Interviewer: The target is an ATP-dependent carboxylate-amine ligase domain protein (ATP-grasp) from Terriglobia: MTILCIASYEKGHEFLRESKRQGSTVVLLTSLSLRDKAQWPLESIDEVFYMPDDHHHWDLPQTLNAVSYLARTRDFERIVPLDDFDVEVAAALREHLRVPGMGETTARRCASTCACREWARPRPTTFATSWPCG

The starting nanobody, numbered sequentially along its chain, is: QVQLVESGGGLVQAGGTLKLSCAASGSISGINDEAWYRQAPGKQRELVASIYFFDLKVYADSVKGRFTISKDNAENTLYLRMNSLKPEDTAVYYCKAYTSLNRKFEDYWGQGTQVTVSS

The predicted pose of the binder on its target:
Amino acid sequence: MTILCIASYEKGHEFLRESKRQGSTVVLLTSLSLRDKAQWPLESIDEVFYMPDDHHHWDLPQTLNAVSYLARTRDFERIVPLDDFDVEVAAALREHLRVPGMGETTARRCASTCACREWARPRPTTFATSWPCG
Amino acid sequence: QVQLVESGGGLVQAGGTLKLSCAASGSISGINDEAWYRQAPGKQRELVASIYFFDLKVYADSVKGRFTISKDNAENTLYLRMNSLKPEDTAVYYCKAYTSLNRKFEDYWGQGTQVTVSS
């Protein structure tokens, strides 16, 4: 199982360790400003990618583009926020990539806010009606 | 092990154009970003331009609109096209690659190429 972990702040070390212990492939996407400061558990992380950030803030279109690029060669079975600040970004990524963790309600709400009806499918509960259609 | 080799530097008159190349030896995977830095005599090394794995390009204010960073993935070569060169652009130019391989991340630096812009 390949998990994309979203962390704009340095949080979620135990989640990373447990995911690796359970045999997952762990991919971390984190803030560039943390590259020289953070003490990530590198033994538990298979790949690390850094988003250019403004004080831990990521541009959402850039983030969608970055993860879409990574997903061209990787099958992200889960996209998980490691901190409360990352919840909306992770949900947006799950919707954009049609990854498990997005519910039927989310897919229908996305369809009502933009023309994304060809991928509206039953999924676990997520947000959708607050998602801006690009 | 990866080696970066810069080329394309030289002497050029103000207003001129140069294209720098940075060739990578061997296969590089897990590249997060690549960049050009420069260092003028008596000054600290500074970022000129960077390009991210998803093709986002970022430029220092002093070079915006004049310089273009690009990458040829098939040739493993990073480029910097420098137009409208000024004497202030005189420096040693370095390429840099940041990678994450096998749960290890590293900065790789080239040896540098001299750019001299005369009035």

Designer: Every structure and outcome here comes from computer prediction, not measurement.

Interviewer: How does the nanobody fare with F53T in CDR2 and R103M in CDR3?

Designer: It scores far below the start, with no reliable pose. F53 had packed against the target's F49, A66, Y69 and L70, while R103 formed a salt bridge with its D46. Threonine is much smaller than phenylalanine and methionine is uncharged, so either loss could matter.

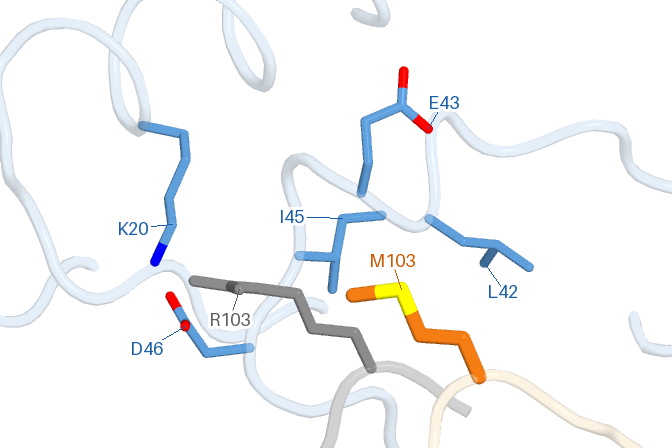
R103M near target K20, E43 and D46, with the old side chain gray, the new orange and target residues blue. Each close-up shows one of several predicted models, with close polar atoms joined by dashes; the text counts only contacts that most of the models share.

Interviewer: What about D33E in CDR1 with Y52D in CDR2?

Designer: This mutant also falls far below the start, and its placement is uncertain. D33 had paired with target R35, and Y52 lay against target L32 and P52. Glutamate preserves the charge, whereas aspartate beside those nonpolar residues seems the likelier problem.

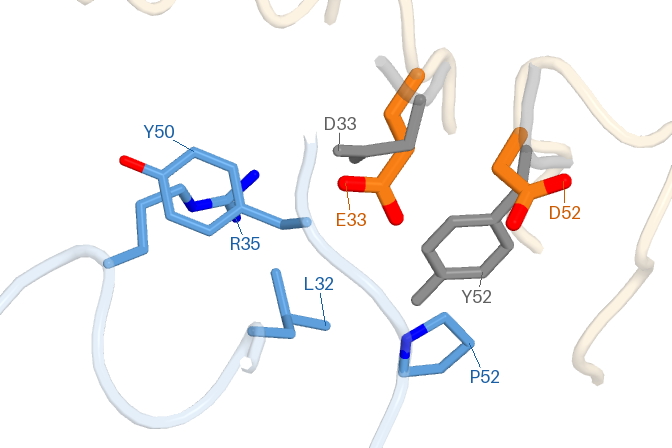
Y52D and D33E laid onto the starting pose, near target L32, R35 and P52.

Interviewer: And I31M, F54L and L56V together?

Designer: They score far below the start, without a dependable pose. I31 only grazed the target's F49, but F54 covered its M51, P52 and A66, and L56 met its Q62. Shrinking both CDR2 side chains may leave gaps.

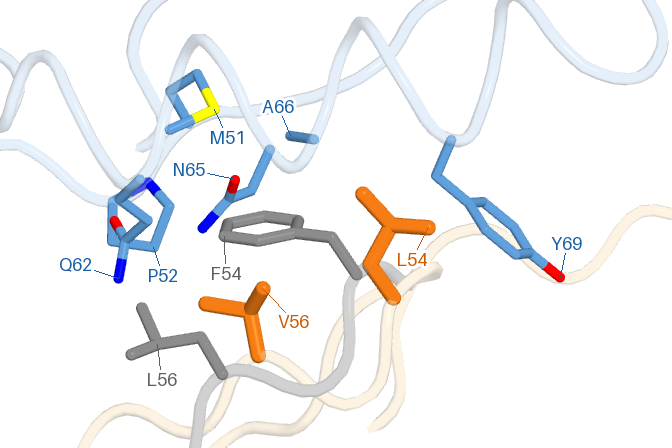
F54L and L56V near target M51, P52, Q62 and A66.

Interviewer: What does F53Y do alone?

Designer: It lands far below the start. One added hydroxyl is enough to leave the pose unresolved. I infer that the largely nonpolar site around target F49, A66 and L70 lacks either room or a hydrogen-bond partner for it.

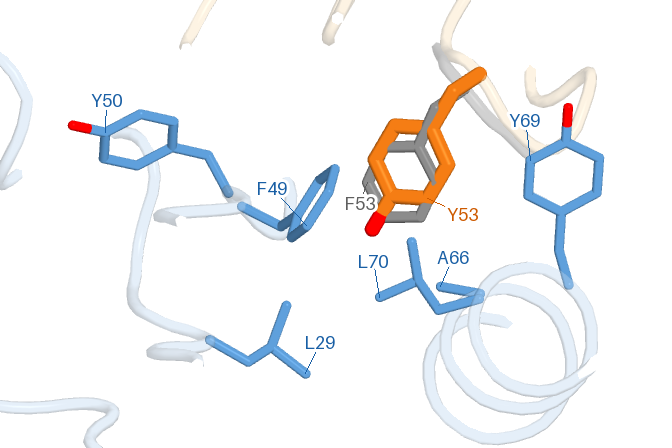
F53Y among target F49, A66, Y69 and L70.

Interviewer: And Y98F, in CDR3?

Designer: That scores above the start and becomes the current lead. The ring packs against target R35 and Y50 as before, so the hydroxyl looks dispensable. Elsewhere, F54 reaches target N65, and R35 trades its salt bridge with the binder's D33 for one with D107. The contacts don't settle which change helps.

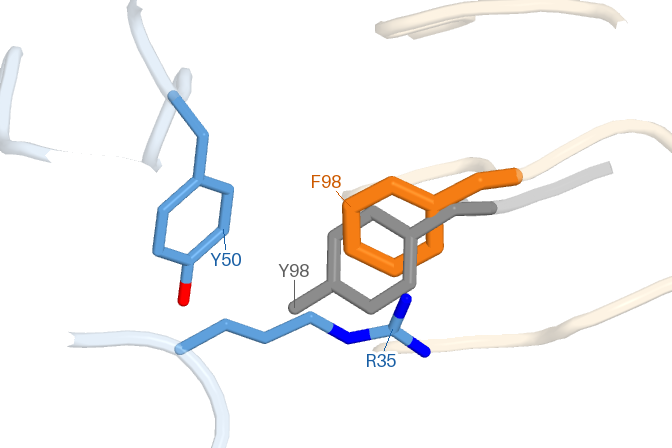
Y98F beside target R35 and Y50.

Interviewer: Building on that, what about F54I, L56F and D107P?

Designer: The mutant scores far below the current lead, with no trustworthy pose. It removes the F54 ring from the target's helix at N65, A66 and Y69, adds bulk beside its Q62, and gives up the D107 salt bridge. Any of these could be responsible.

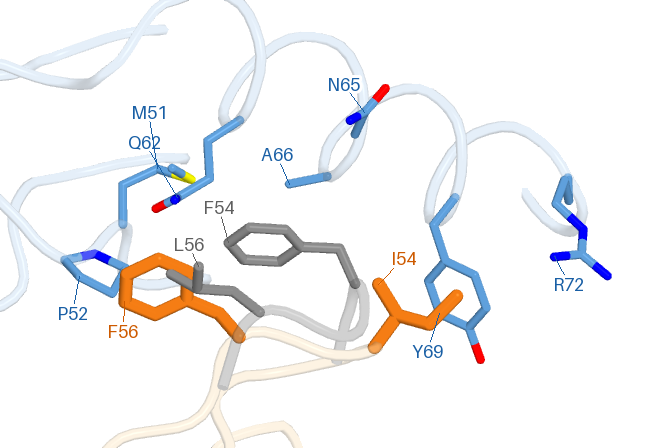
F54I and L56F near target M51, Q62, A66 and Y69.

Interviewer: How do N32Y and L56S compare?

Designer: They come in far below the current lead, and the model cannot place the binder reliably. N32 had hydrogen-bonded to the backbone of target Y50, where a large ring may not fit. Serine also offers target Q62 less surface than leucine does.

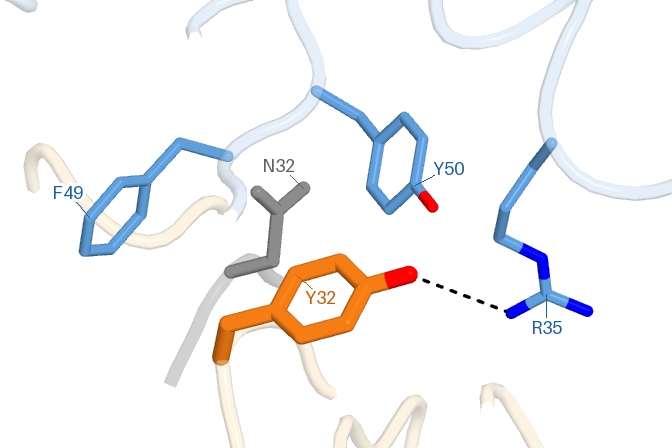
N32Y near target R35, F49 and Y50.

Interviewer: Suppose the edits are Y52F, F53H and F98I.

Designer: Then it scores far below the current lead, again with no settled pose. Histidine brings polarity toward target F49 and L70, as tyrosine did, while isoleucine removes the flat ring against its R35 and Y50. Y52F looks milder, but the effects cannot be separated.

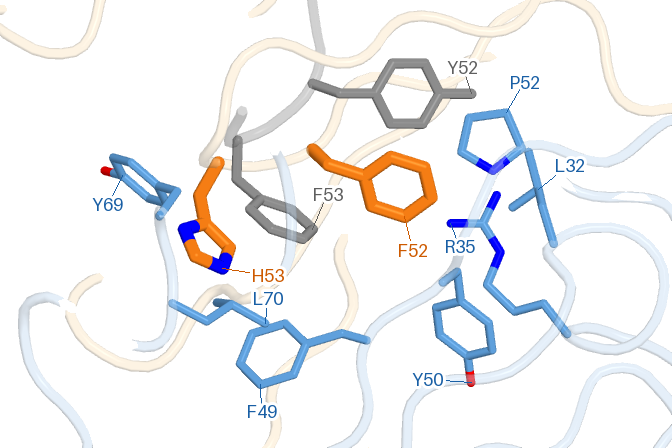
F53H and Y52F near target L32, F49, P52 and L70.

Interviewer: What happens with N32K, L56S and F105L?

Designer: The result is below the current lead, though a pose survives. K32 exchanges the backbone hydrogen bond for a salt bridge with target E47, but sits near the target's like-charged R74. S56 only brushes target Q62, and L105 keeps target L42 while swapping Y50 for V48. Both CDR2 rings also shift on the target's helix. The new salt bridge apparently cannot offset the rest.

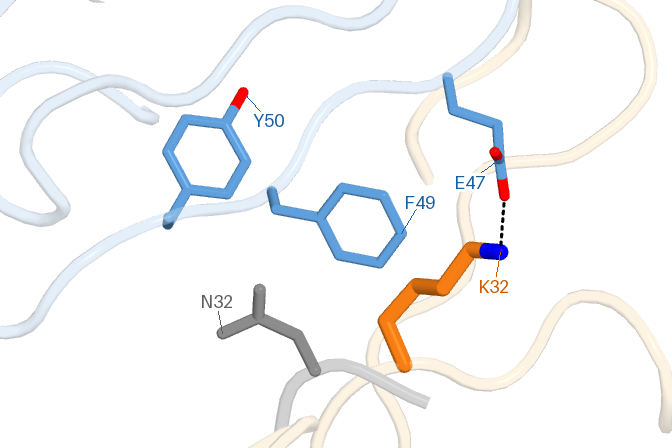
N32K near target E47, F49 and Y50.

Interviewer: And F53M, N102I and R103Y?

Designer: That combination scores far below the current lead and has no convincing pose. N102 had no steady contact, so suspicion falls on losing the F53 ring, or R103's salt bridge to target D46 and hydrogen bond to the target's E43 backbone.

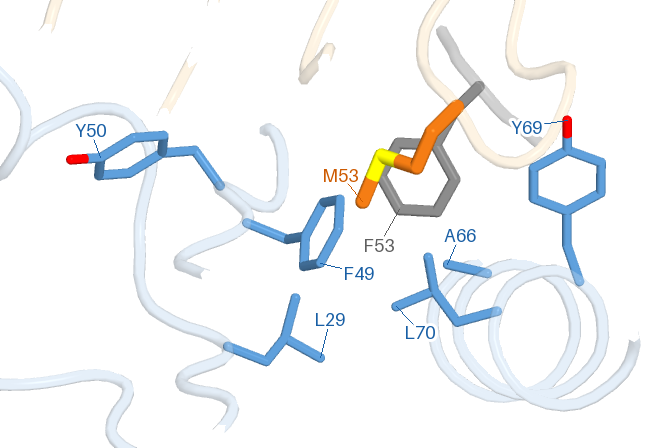
F53M among target F49, A66, Y69 and L70.

Interviewer: What of F54S with L101K?

Designer: It drops far below the current lead. F54 had spanned target M51, Q62, N65, A66 and Y69, whereas serine reaches only A66. K101 packs against target E47 without forming a salt bridge. The lost ring is the likelier cause.

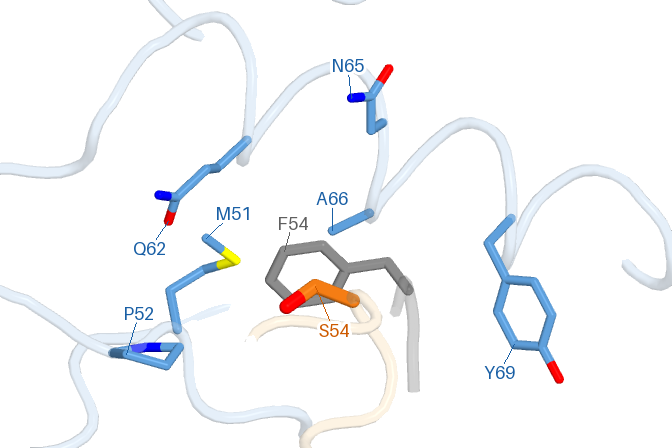
F54S near target M51, N65, A66 and Y69.

Interviewer: How about Y52L and V58I, both in CDR2?

Designer: This pair scores above the current lead and takes its place. L52 keeps target P52 but leaves target L32, and I58 lightly touches both, where valine had no steady contact. In CDR3, F98 gains target V48 and R103 makes a backbone-to-backbone hydrogen bond with target D46, although N32 loses its hold on target Y50. The aliphatic pair may let the loops settle better, but neither edit can be credited alone.

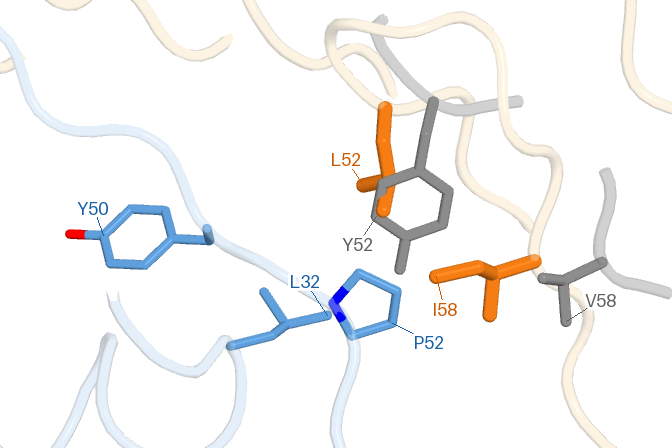
Y52L and V58I near target L32, Y50 and P52.

Interviewer: On that design, what does F53D do?

Designer: It scores far below the current lead, leaving the pose undetermined. F53 had nestled among target L29, F49, A66, Y69 and L70. Aspartate would both underfill that site and bury a charge, which is usually costly.

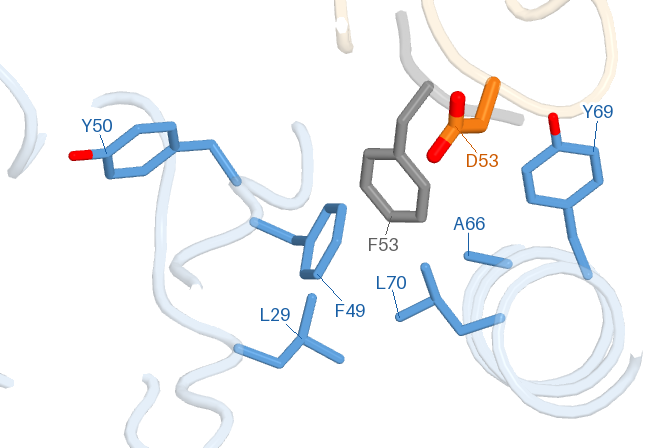
F53D laid onto the current lead's pose, among target L29, F49, A66 and L70.

Interviewer: And F105M, in CDR3?

Designer: Methionine scores below the current lead. The ring had covered target L42 and the stretch from I45 to V48, while the flexible replacement retains just L42 and V48. That suggests this patch rewards broad coverage.

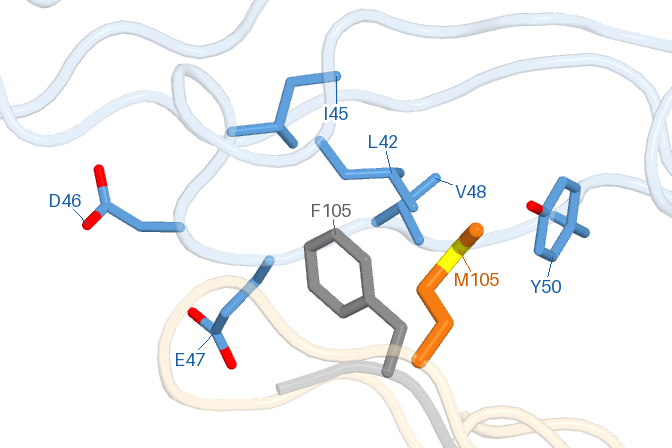
F105M near target L42, I45, D46, E47 and V48.

Interviewer: What about D33E, F54L and S100D?

Designer: Together they score far below the current lead, with no credible pose. D33 was hardly in contact, but F54L again removes a widely packed ring. S100 had hydrogen-bonded to the backbone of target V48, and aspartate there might be repelled by the target's nearby D46 and E47.

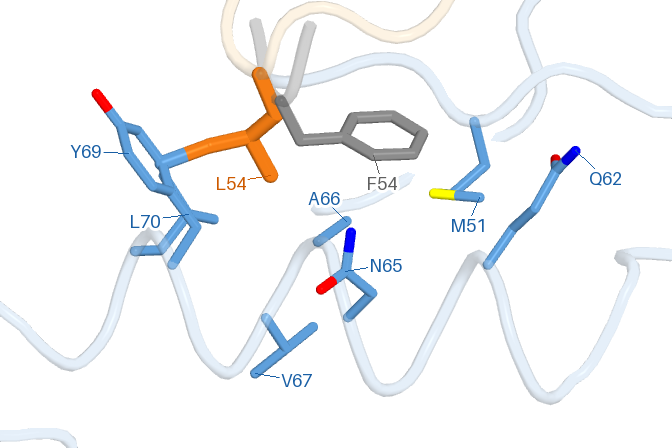
F54L near target M51, Q62, A66 and Y69.

Interviewer: And S100F, R103S and F105E?

Designer: This mutant scores above the current lead and replaces it. F100 gives up serine's hydrogen bond but covers target L42 and I45 through V48, the very patch F105 had occupied. E105 still touches L42 and hydrogen-bonds to target Y50. S103 loses arginine's contacts with target D46 but bonds to the L42 backbone, and no longer puts a positive charge near target K20. Moving the ring plausibly frees position 105 for a polar role, though no edit is isolated.

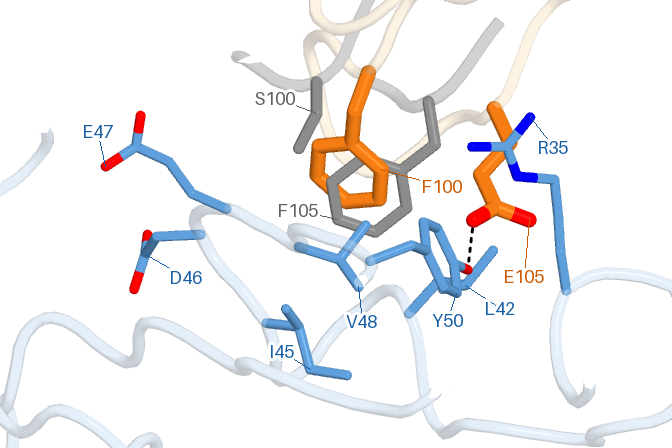
F105E and S100F near target L42, I45, V48 and Y50.

Interviewer: Which design comes out best overall?

Designer: That one, carrying Y52L, V58I, Y98F, S100F, R103S and F105E. It scores far above the start, with a confidently predicted interface, though real binding is unknown. Its sequence is: QVQLVESGGGLVQAGGTLKLSCAASGSISGINDEAWYRQAPGKQRELVASILFFDLKIYADSVKGRFTISKDNAENTLYLRMNSLKPEDTAVYYCKAFTFLNSKEEDYWGQGTQVTVSS

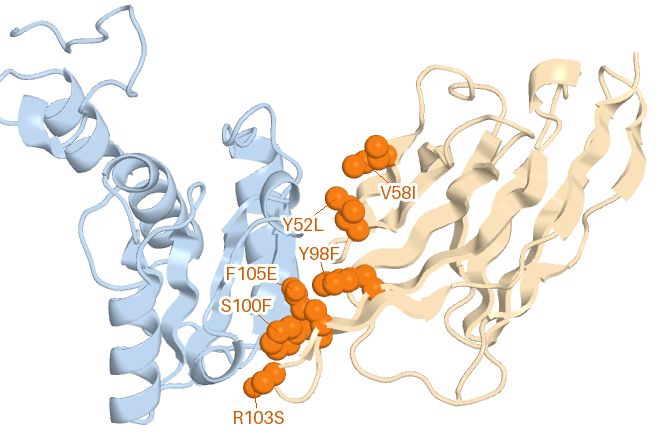
The whole final complex, with the target pale blue, the binder pale orange and side chains that differ from the start as orange spheres.

Interviewer: So what does this target want from a binder?

Designer: The predictions favor phenylalanines on its exposed nonpolar surfaces. The binder's F53 fills the site formed by target L29, F49, A66 and L70, and F54 lies across target M51, P52 and the neighboring helix. In CDR3, they favor F98 against target R35 and Y50, and a ring over target L42 to V48, supplied from position 100 in the best design.

Around those rings, they favor aliphatic L52 and I58 at target P52, and L56 at target Q62. Polar contacts complete the interface: N32 and S103 bond to the target's backbone, E105 to its Y50, and D33 pairs with its R35.

Avoid a hydroxyl or a negative charge at 53, where single edits give the clearest evidence. Shrinking 54 or replacing 56 also looks unfavorable, although those edits always come with others. And before removing the ring from the target's L42 patch, provide another to cover it.